Mutating a minibinder against an iguanian phospholipase A2

The target is phospholipase A2 from Iguania, possibly a single domain of the protein: MTNKIALFEYTSYGCHCGLGGRGQPRDATDRCCFTHDCCYGKLKDCKTTTDKYKYTIKDGVITCGEGTSCEKQICECDKAAALCFKDNLKTYDEKYRFYLDTQCNEKPPSC

The starting design is a minibinder of 89 residues: QPFFLIHGKNAYIRLPGNDGKVYEVNVSLNDPLESVRERLLRVFRNYVKSKGVPMSLYYEFKREAYAMKSVRDLVKVFLKYVEKVELAQ

The two are predicted to dock like this:
Amino acid sequence: MTNKIALFEYTSYGCHCGLGGRGQPRDATDRCCFTHDCCYGKLKDCKTTTDKYKYTIKDGVITCGEGTSCEKQICECDKAAALCFKDNLKTYDEKYRFYLDTQCNEKPPSC
Amino acid sequence: QPFFLIHGKNAYIRLPGNDGKVYEVNVSLNDPLESVRERLLRVFRNYVKSKGVPMSLYYEFKREAYAMKSVRDLVKVFLKYVEKVELAQ
């Protein structure tokens, strides 16, 4: 079993959720993805997409477990994204699913 | 269950068919656009056939796929049509 979250609702959302990213985030959910991309970007010497990490979930609380420095940091990035998605479900908008790059022409924010 | 995994600039997609086969494709943002389009069209055609849903879904995808000008948008359209197939069965 992979230890990565499959994010079907978030695999092609807005300008930053899914494969790649450009432009300004469309909303709070898209900003979660932008922030997650930035989080991974700080981990230059880590295999952020393939390195496995340990975690537990109790009463909705995610706790990152023991591991290498890379594994712990990757876990914290993914934990933050998961919480961000949860915190912003109220404004999740179906119109941003499968959102084309032609609408993502702005200068992206700085990380 | 369709499965989509992103790793860096690469995506891996698995589409289980109703025929017991798994239709797989790997895509990179760095791949030539025409190469990606050909791969996705071939995989999607076989996936639609395996699901027994109307072949119109394949021809609709094909039309939109030829209008896409980036690998990223092509993948987005592909995932949109995978969802349509899953909802149609």

The site consists mainly of target loops, one stretch running from S12 to G20 and another from R97 to D101. The binder lays its third helix across them, with R72, D73 and K76 near target D101, V75 against target L19, and L79, K80 and E83 around target F98. Binder I6 and L29 also meet target L19, while binder H7 reaches target T49 and binder M68 touches target L100.

All structures and binding effects here are computed, and none has been measured. Each trial is compared with the baseline, the best design up to that point.

Trial 1 makes two mutations in the third helix, K to E at position 80 and E to R at position 83. Both original residues touch target F98, and E83 forms a salt bridge with target R97. Predicted affinity is lower, so the baseline stays. Both replacements still touch F98, and R83 reaches target F8, but it also puts a positive charge beside R97. Repulsion is a plausible cause, although the charge reversal at position 80 could contribute too.

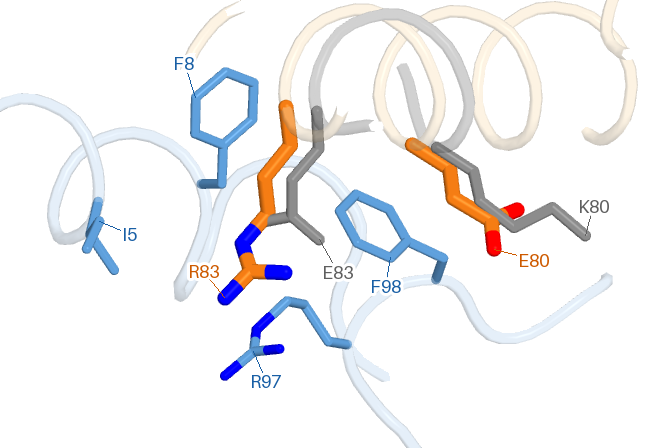
E to R at position 83 and K to E at position 80 near target F8, R97 and F98, with old side chains gray, new ones orange and target residues blue. Only one of the repeated predictions is pictured each time, with dashes for its possible hydrogen bonds; the text goes by what most predictions agree on, which may be fewer bonds.

Trial 2 changes D to G at position 73, where the aspartate rests against target L100 and D101 and hydrogen bonds to the D101 backbone. The predicted effect is strongly negative, and the binder can no longer be placed reliably on the target. Glycine has no side chain to make contacts and tends to loosen helices, either of which may explain the loss.

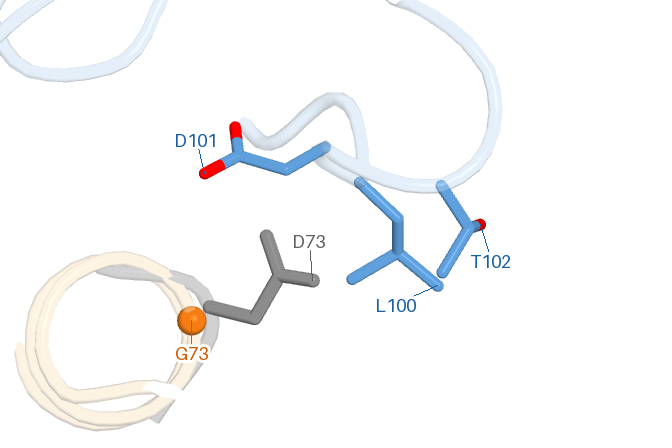
D to G at position 73, with target L100, D101 and T102.

In trial 3 the mutation is L to I at position 79, a third-helix residue lying against target F98. Predicted affinity is essentially unchanged, and leucine stays. Isoleucine keeps that contact and adds target F8, which suggests that either hydrophobic shape fits beside these rings.

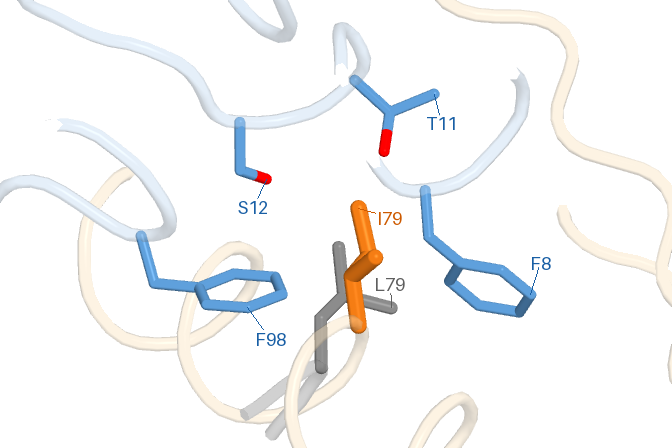
L to I at position 79, with target F8, T11, S12 and F98.

Trial 4 combines R to M at position 72 with D to L at position 73. The arginine hydrogen bonds to the target backbone at C15 and L19 and forms a salt bridge with target D101, whose backbone the aspartate engages. Predicted affinity is much lower, and no dependable arrangement of the complex emerges. Nonpolar side chains presumably cannot replace these polar links, but the share of each mutation is unknown.

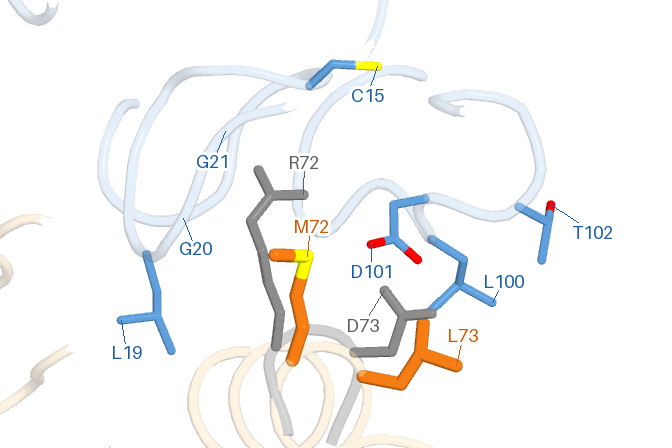
R to M at position 72 and D to L at position 73, with target C15, L19, L100 and D101.

Trial 5 changes E to L at position 83, where the glutamate pairs with target R97 and touches target F98. The predicted effect is neutral, and the baseline stands. Leucine gives up the salt bridge and sits against target F8 and F98. Hydrophobic contact may compensate, or the salt bridge may be worth little, as is common where water competes for the charges.

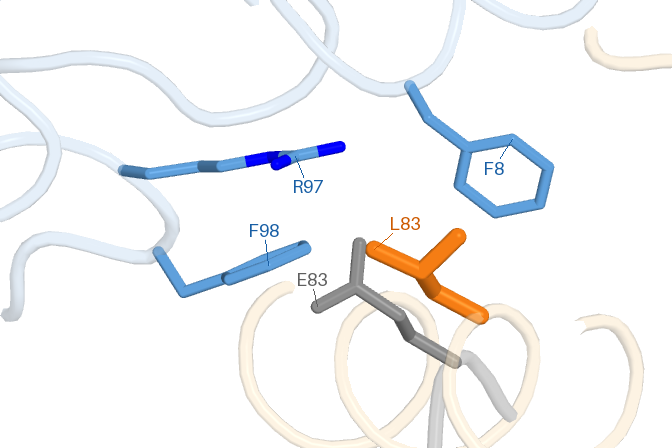
E to L at position 83, with target F8, R97 and F98.

Trial 6 moves to a binder loop with L to A at position 29, which touches target L19. Predicted affinity holds about level, and the mutation is not kept. Alanine still reaches L19, while binder L5 and L79 pick up target K4 and T11, respectively. A large side chain seems unnecessary here.

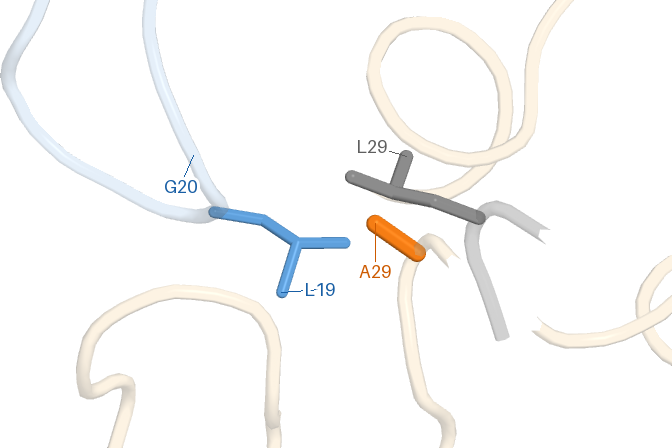
L to A at position 29, with target L19 and G20.

Trial 7 changes L to R at position 79, replacing the leucine that lies against target F98. The predicted effect is negative. Arginine touches target F8 and F98 and hydrogen bonds to target T11 and the F8 backbone, and the binder's first strand gains contacts too. However, the new charge sits near target R97. Repulsion and the cost of stripping water from a charged group probably outweigh the added bonds.

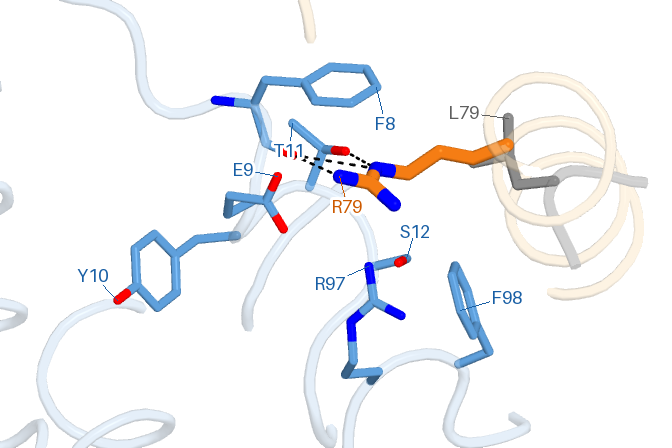
L to R at position 79, with target F8, T11, R97 and F98.

Trial 8 changes D to N at position 73. The aspartate touches target L100 and bonds to the backbone of target D101, close to that residue's own negative charge. Predicted affinity is higher, and this design becomes the baseline. Asparagine keeps the L100 contact and the backbone bond and adds a hydrogen bond to the D101 side chain, though binder R72 loses its bond to target C15. The likely advantage is that an amide preserves the shape of aspartate while replacing a repelling charge with a hydrogen bond donor. Glycine also removes the charge, but offers nothing in its place.

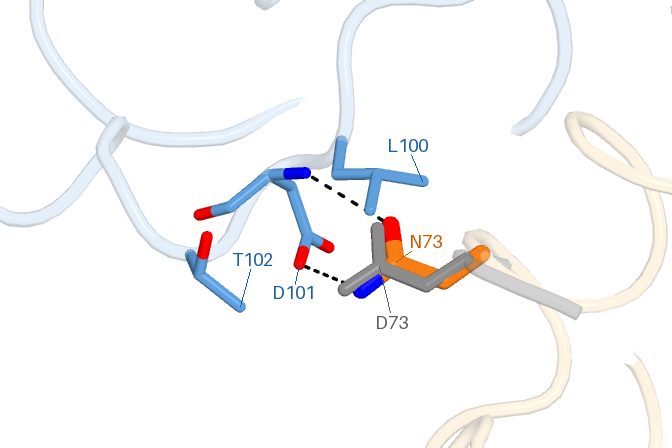
D to N at position 73, with target L100, D101 and T102.

In trial 9 the mutation is K to I at position 80, where lysine lies against target F98. Predicted affinity is far lower, and the binder's placement becomes uncertain. The lysine's modest contact does not explain so large a loss. Its charge or flexibility may matter, or the branched isoleucine may suit this helix poorly.

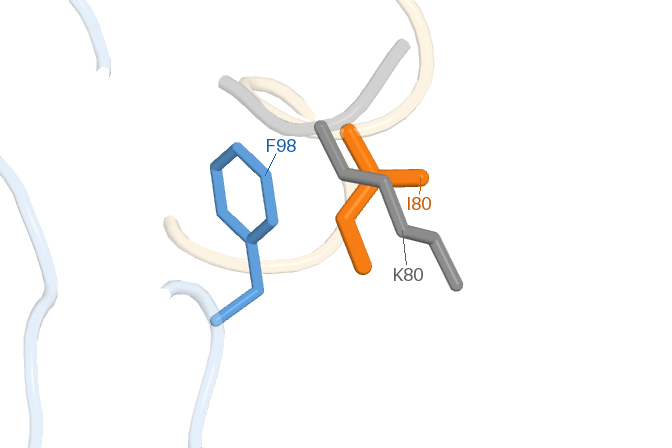
K to I at position 80, with target F98.

Trial 10 changes H to M at position 7 in the first strand. In the current baseline, this histidine contacts target Y40 and T49. The mutation has a negative predicted effect. Methionine leaves both partners and only grazes target T50, suggesting that a flat, polar ring fits this spot better than a flexible, nonpolar chain.

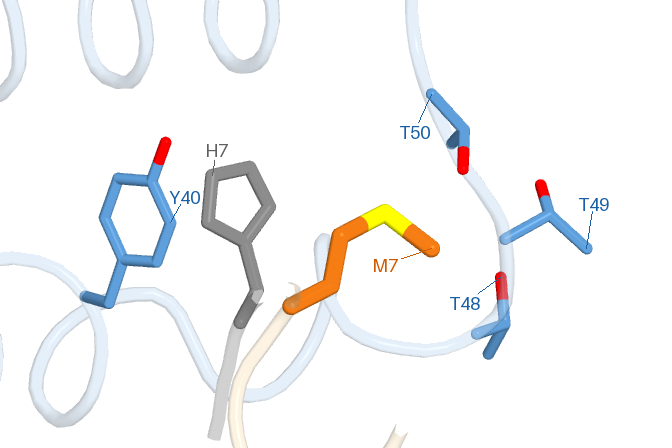
H to M at position 7, with target Y40, T49 and T50.

Trial 11 pairs L to F at position 29 with K to R at position 80, residues that touch target L19 and F98, respectively. Together they give lower predicted affinity. Each replacement keeps its partner, but contacts rearrange elsewhere: binder F4 moves from target F8 to L19, binder I6 leaves target T11, and binder G8 loses its backbone hydrogen bond with target G20. Added bulk may nudge the first strand out of position, though neither mutation can be singled out.

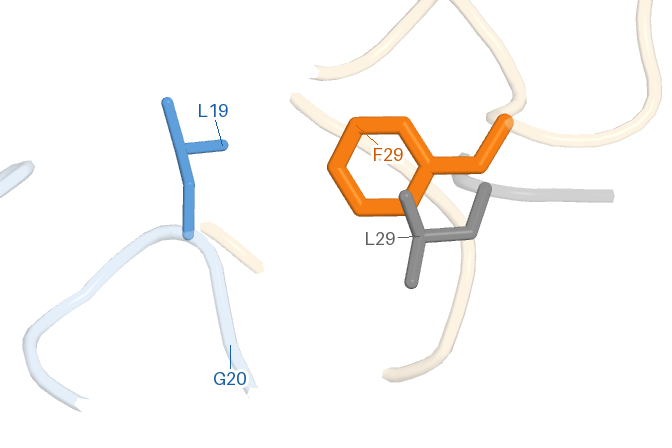
L to F at position 29, with target L19 and G20.

Trial 12 changes V to F at position 82, where the third helix meets target F8. The predicted effect is positive, and F82 joins N73 in the baseline. Phenylalanine contacts the same target residue, while binder L79 gains contact with F8 and binder K76 with target F98. The larger ring probably fills out a hydrophobic cluster around these target phenylalanines.

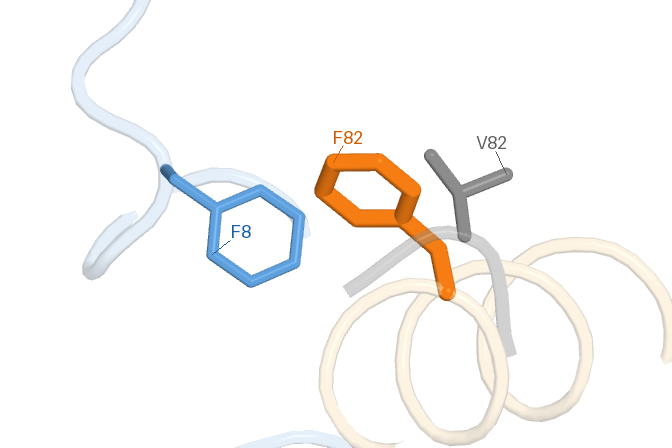
V to F at position 82, with target F8.

Trial 13 combines M to E at position 55, in the second helix, with K to Y at position 76, in the third. The methionine has no consistent partner on the target. The lysine touches target S12, F98, Y99 and L100 and hydrogen bonds to the target backbone at G14 and Y99. Predicted affinity is higher, and both mutations enter the baseline.

Tyrosine lies among target S12, L19, F98 and Y99 and bonds to the backbone of target C17 and L19. Binder R72 takes over the backbone bonds to G14 and Y99 while giving up its salt bridge with target D101. A ring that spans both loops and carries a hydroxyl is a plausible source of the gain, since binder E55 makes no lasting contact, but this trial does not separate the two mutations.

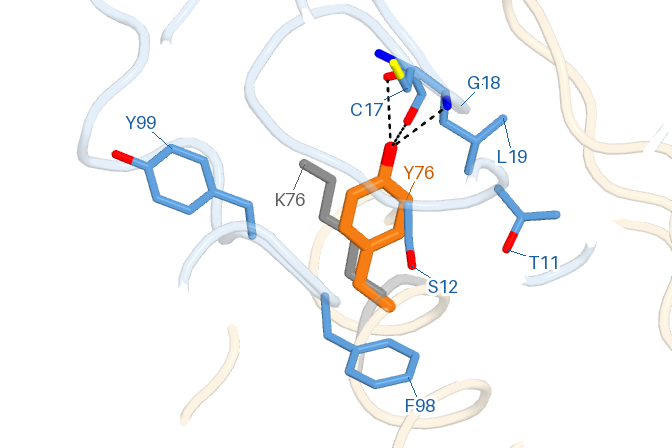
K to Y at position 76, with target S12, C17, L19, F98 and Y99.

Trial 14 changes N to D at position 73 and Y to K at position 76. The asparagine bonds to target D101, and the tyrosine bridges the target loops bearing L19 and F98. The predicted effect is strongly negative. Aspartate again brings its charge close to D101, lysine lacks the bonds to target C17 and L19, and binder H7 loses a hydrogen bond to target D37. Binder R72 regains its salt bridge, apparently without making up the difference. With E55 unchanged, the result supports the value of N73 and Y76 as a pair.

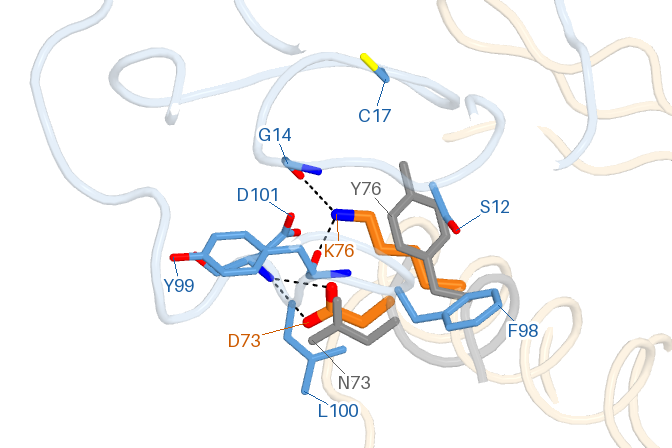
Y to K at position 76 and N to D at position 73, with target S12, G14, F98, Y99 and D101.

In trial 15 the mutation is F to V at position 82, where the ring rests against target F8. Predicted affinity comes out lower, so phenylalanine stays. Valine still touches F8, but binder L79 no longer does, and binder Y76 loses its packing against target L19. This mirrors trial 12 and suggests that the larger residue helps seat its neighbors.

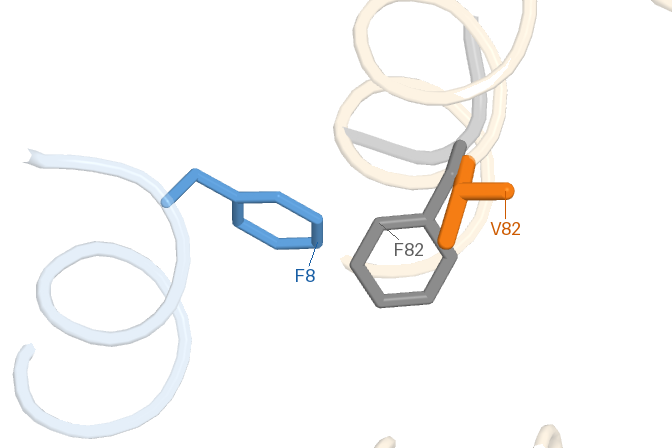
F to V at position 82, with target F8.

Trial 16 changes L to M at position 5, a first-strand residue that only brushes target K4 and T49. There is no appreciable change in predicted affinity, and the baseline is kept. Methionine settles against T49 as binder H7 loses that contact, so one interaction may simply replace another.

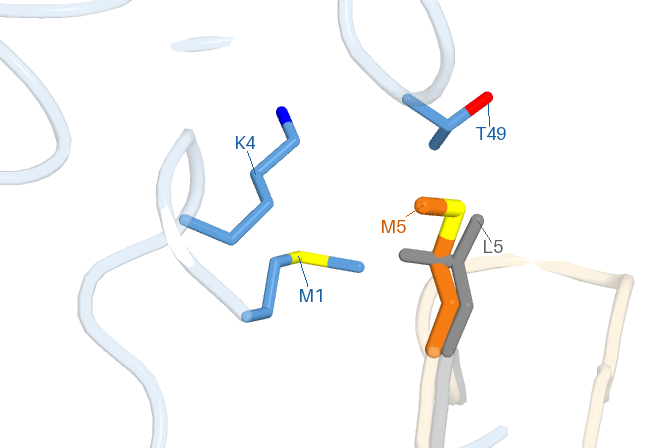
L to M at position 5, with target M1, K4 and T49.

Trial 17 joins A to P at position 11, in the second strand, with Y to L at position 76. The alanine touches target L19, while the tyrosine contacts target S12, L19, F98 and Y99 and bonds to the target backbone. Predicted affinity is much lower. Proline still meets L19, but leucine retains only S12, and the binder sits differently, losing its hydrogen bonds to target D37 and G20. Leucine lacks the ring and hydroxyl of tyrosine, and proline can distort a strand, so either or both may be responsible.

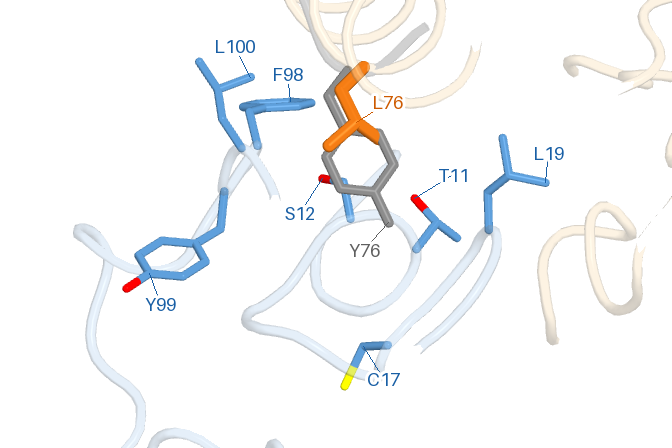
Y to L at position 76, with target S12, C17, L19, F98 and Y99.

Trial 18 changes F to E at position 4, where the first strand touches target F8. The predicted effect is negligible, and the mutation is set aside. Glutamate makes only glancing contact with target T2 and A6. This ring seems dispensable, perhaps because the third helix already covers F8.

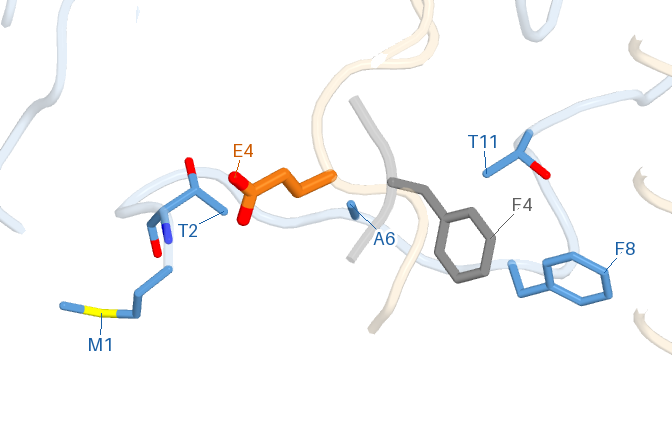
F to E at position 4, with target T2, A6 and F8.

Trial 19 changes F to N at position 3, a first-strand residue with no persistent contact to the target. Predicted affinity stays about the same, as does the baseline. Asparagine finds no regular partner either, which is the likely reason so different a side chain is tolerated.

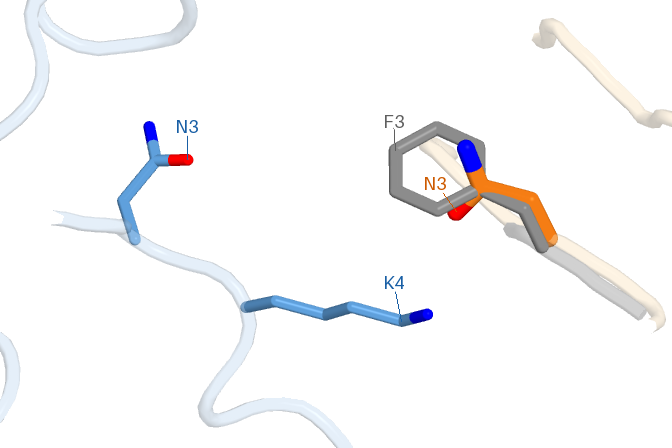
F to N at binder position 3, with target N3 and K4.

The best design overall is the one from trial 13: QPFFLIHGKNAYIRLPGNDGKVYEVNVSLNDPLESVRERLLRVFRNYVKSKGVPESLYYEFKREAYAMKSVRNLVYVFLKYFEKVELAQ

It carries M to E at position 55, D to N at position 73, K to Y at position 76 and V to F at position 82. Its predicted affinity is far higher than that of the starting design, and its interface is modelled with confidence.

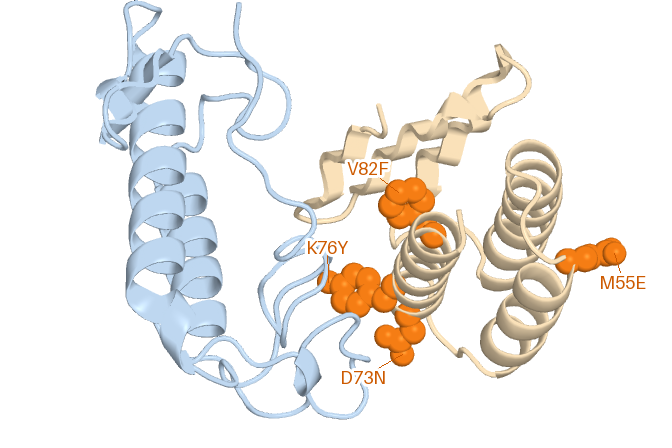
The final complex, with the target pale blue, the binder pale orange and the side chains that differ from the start shown as orange spheres.

Against this target, the predictions favor a helix that offers hydrogen bonds to the loop backbones at one end and hydrophobic surface at the other. At the polar end, they favor arginine at position 72 to reach the backbone of target G14, L19 and Y99, a neutral amide at 73 beside target D101, and tyrosine at 76 to span the loops, although positions 72 and 76 are only tested in paired mutations. Around target F8 and F98, they favor leucine or isoleucine at 79, lysine at 80 and phenylalanine at 82. Away from the helix, histidine at 7 is preferred next to target D37, Y40 and T49.

Binder positions 3, 4, 5, 29 and 83 each tolerate the single mutation tried there. The predictions argue against a negative charge at 73 facing target D101, a positive charge near target R97, glycine at 73, isoleucine at 80, and nonpolar residues at 72 and 73 together. An added contact or salt bridge does not by itself raise predicted affinity, and the favored side chains are those that suit both the shape and the charge of their surroundings.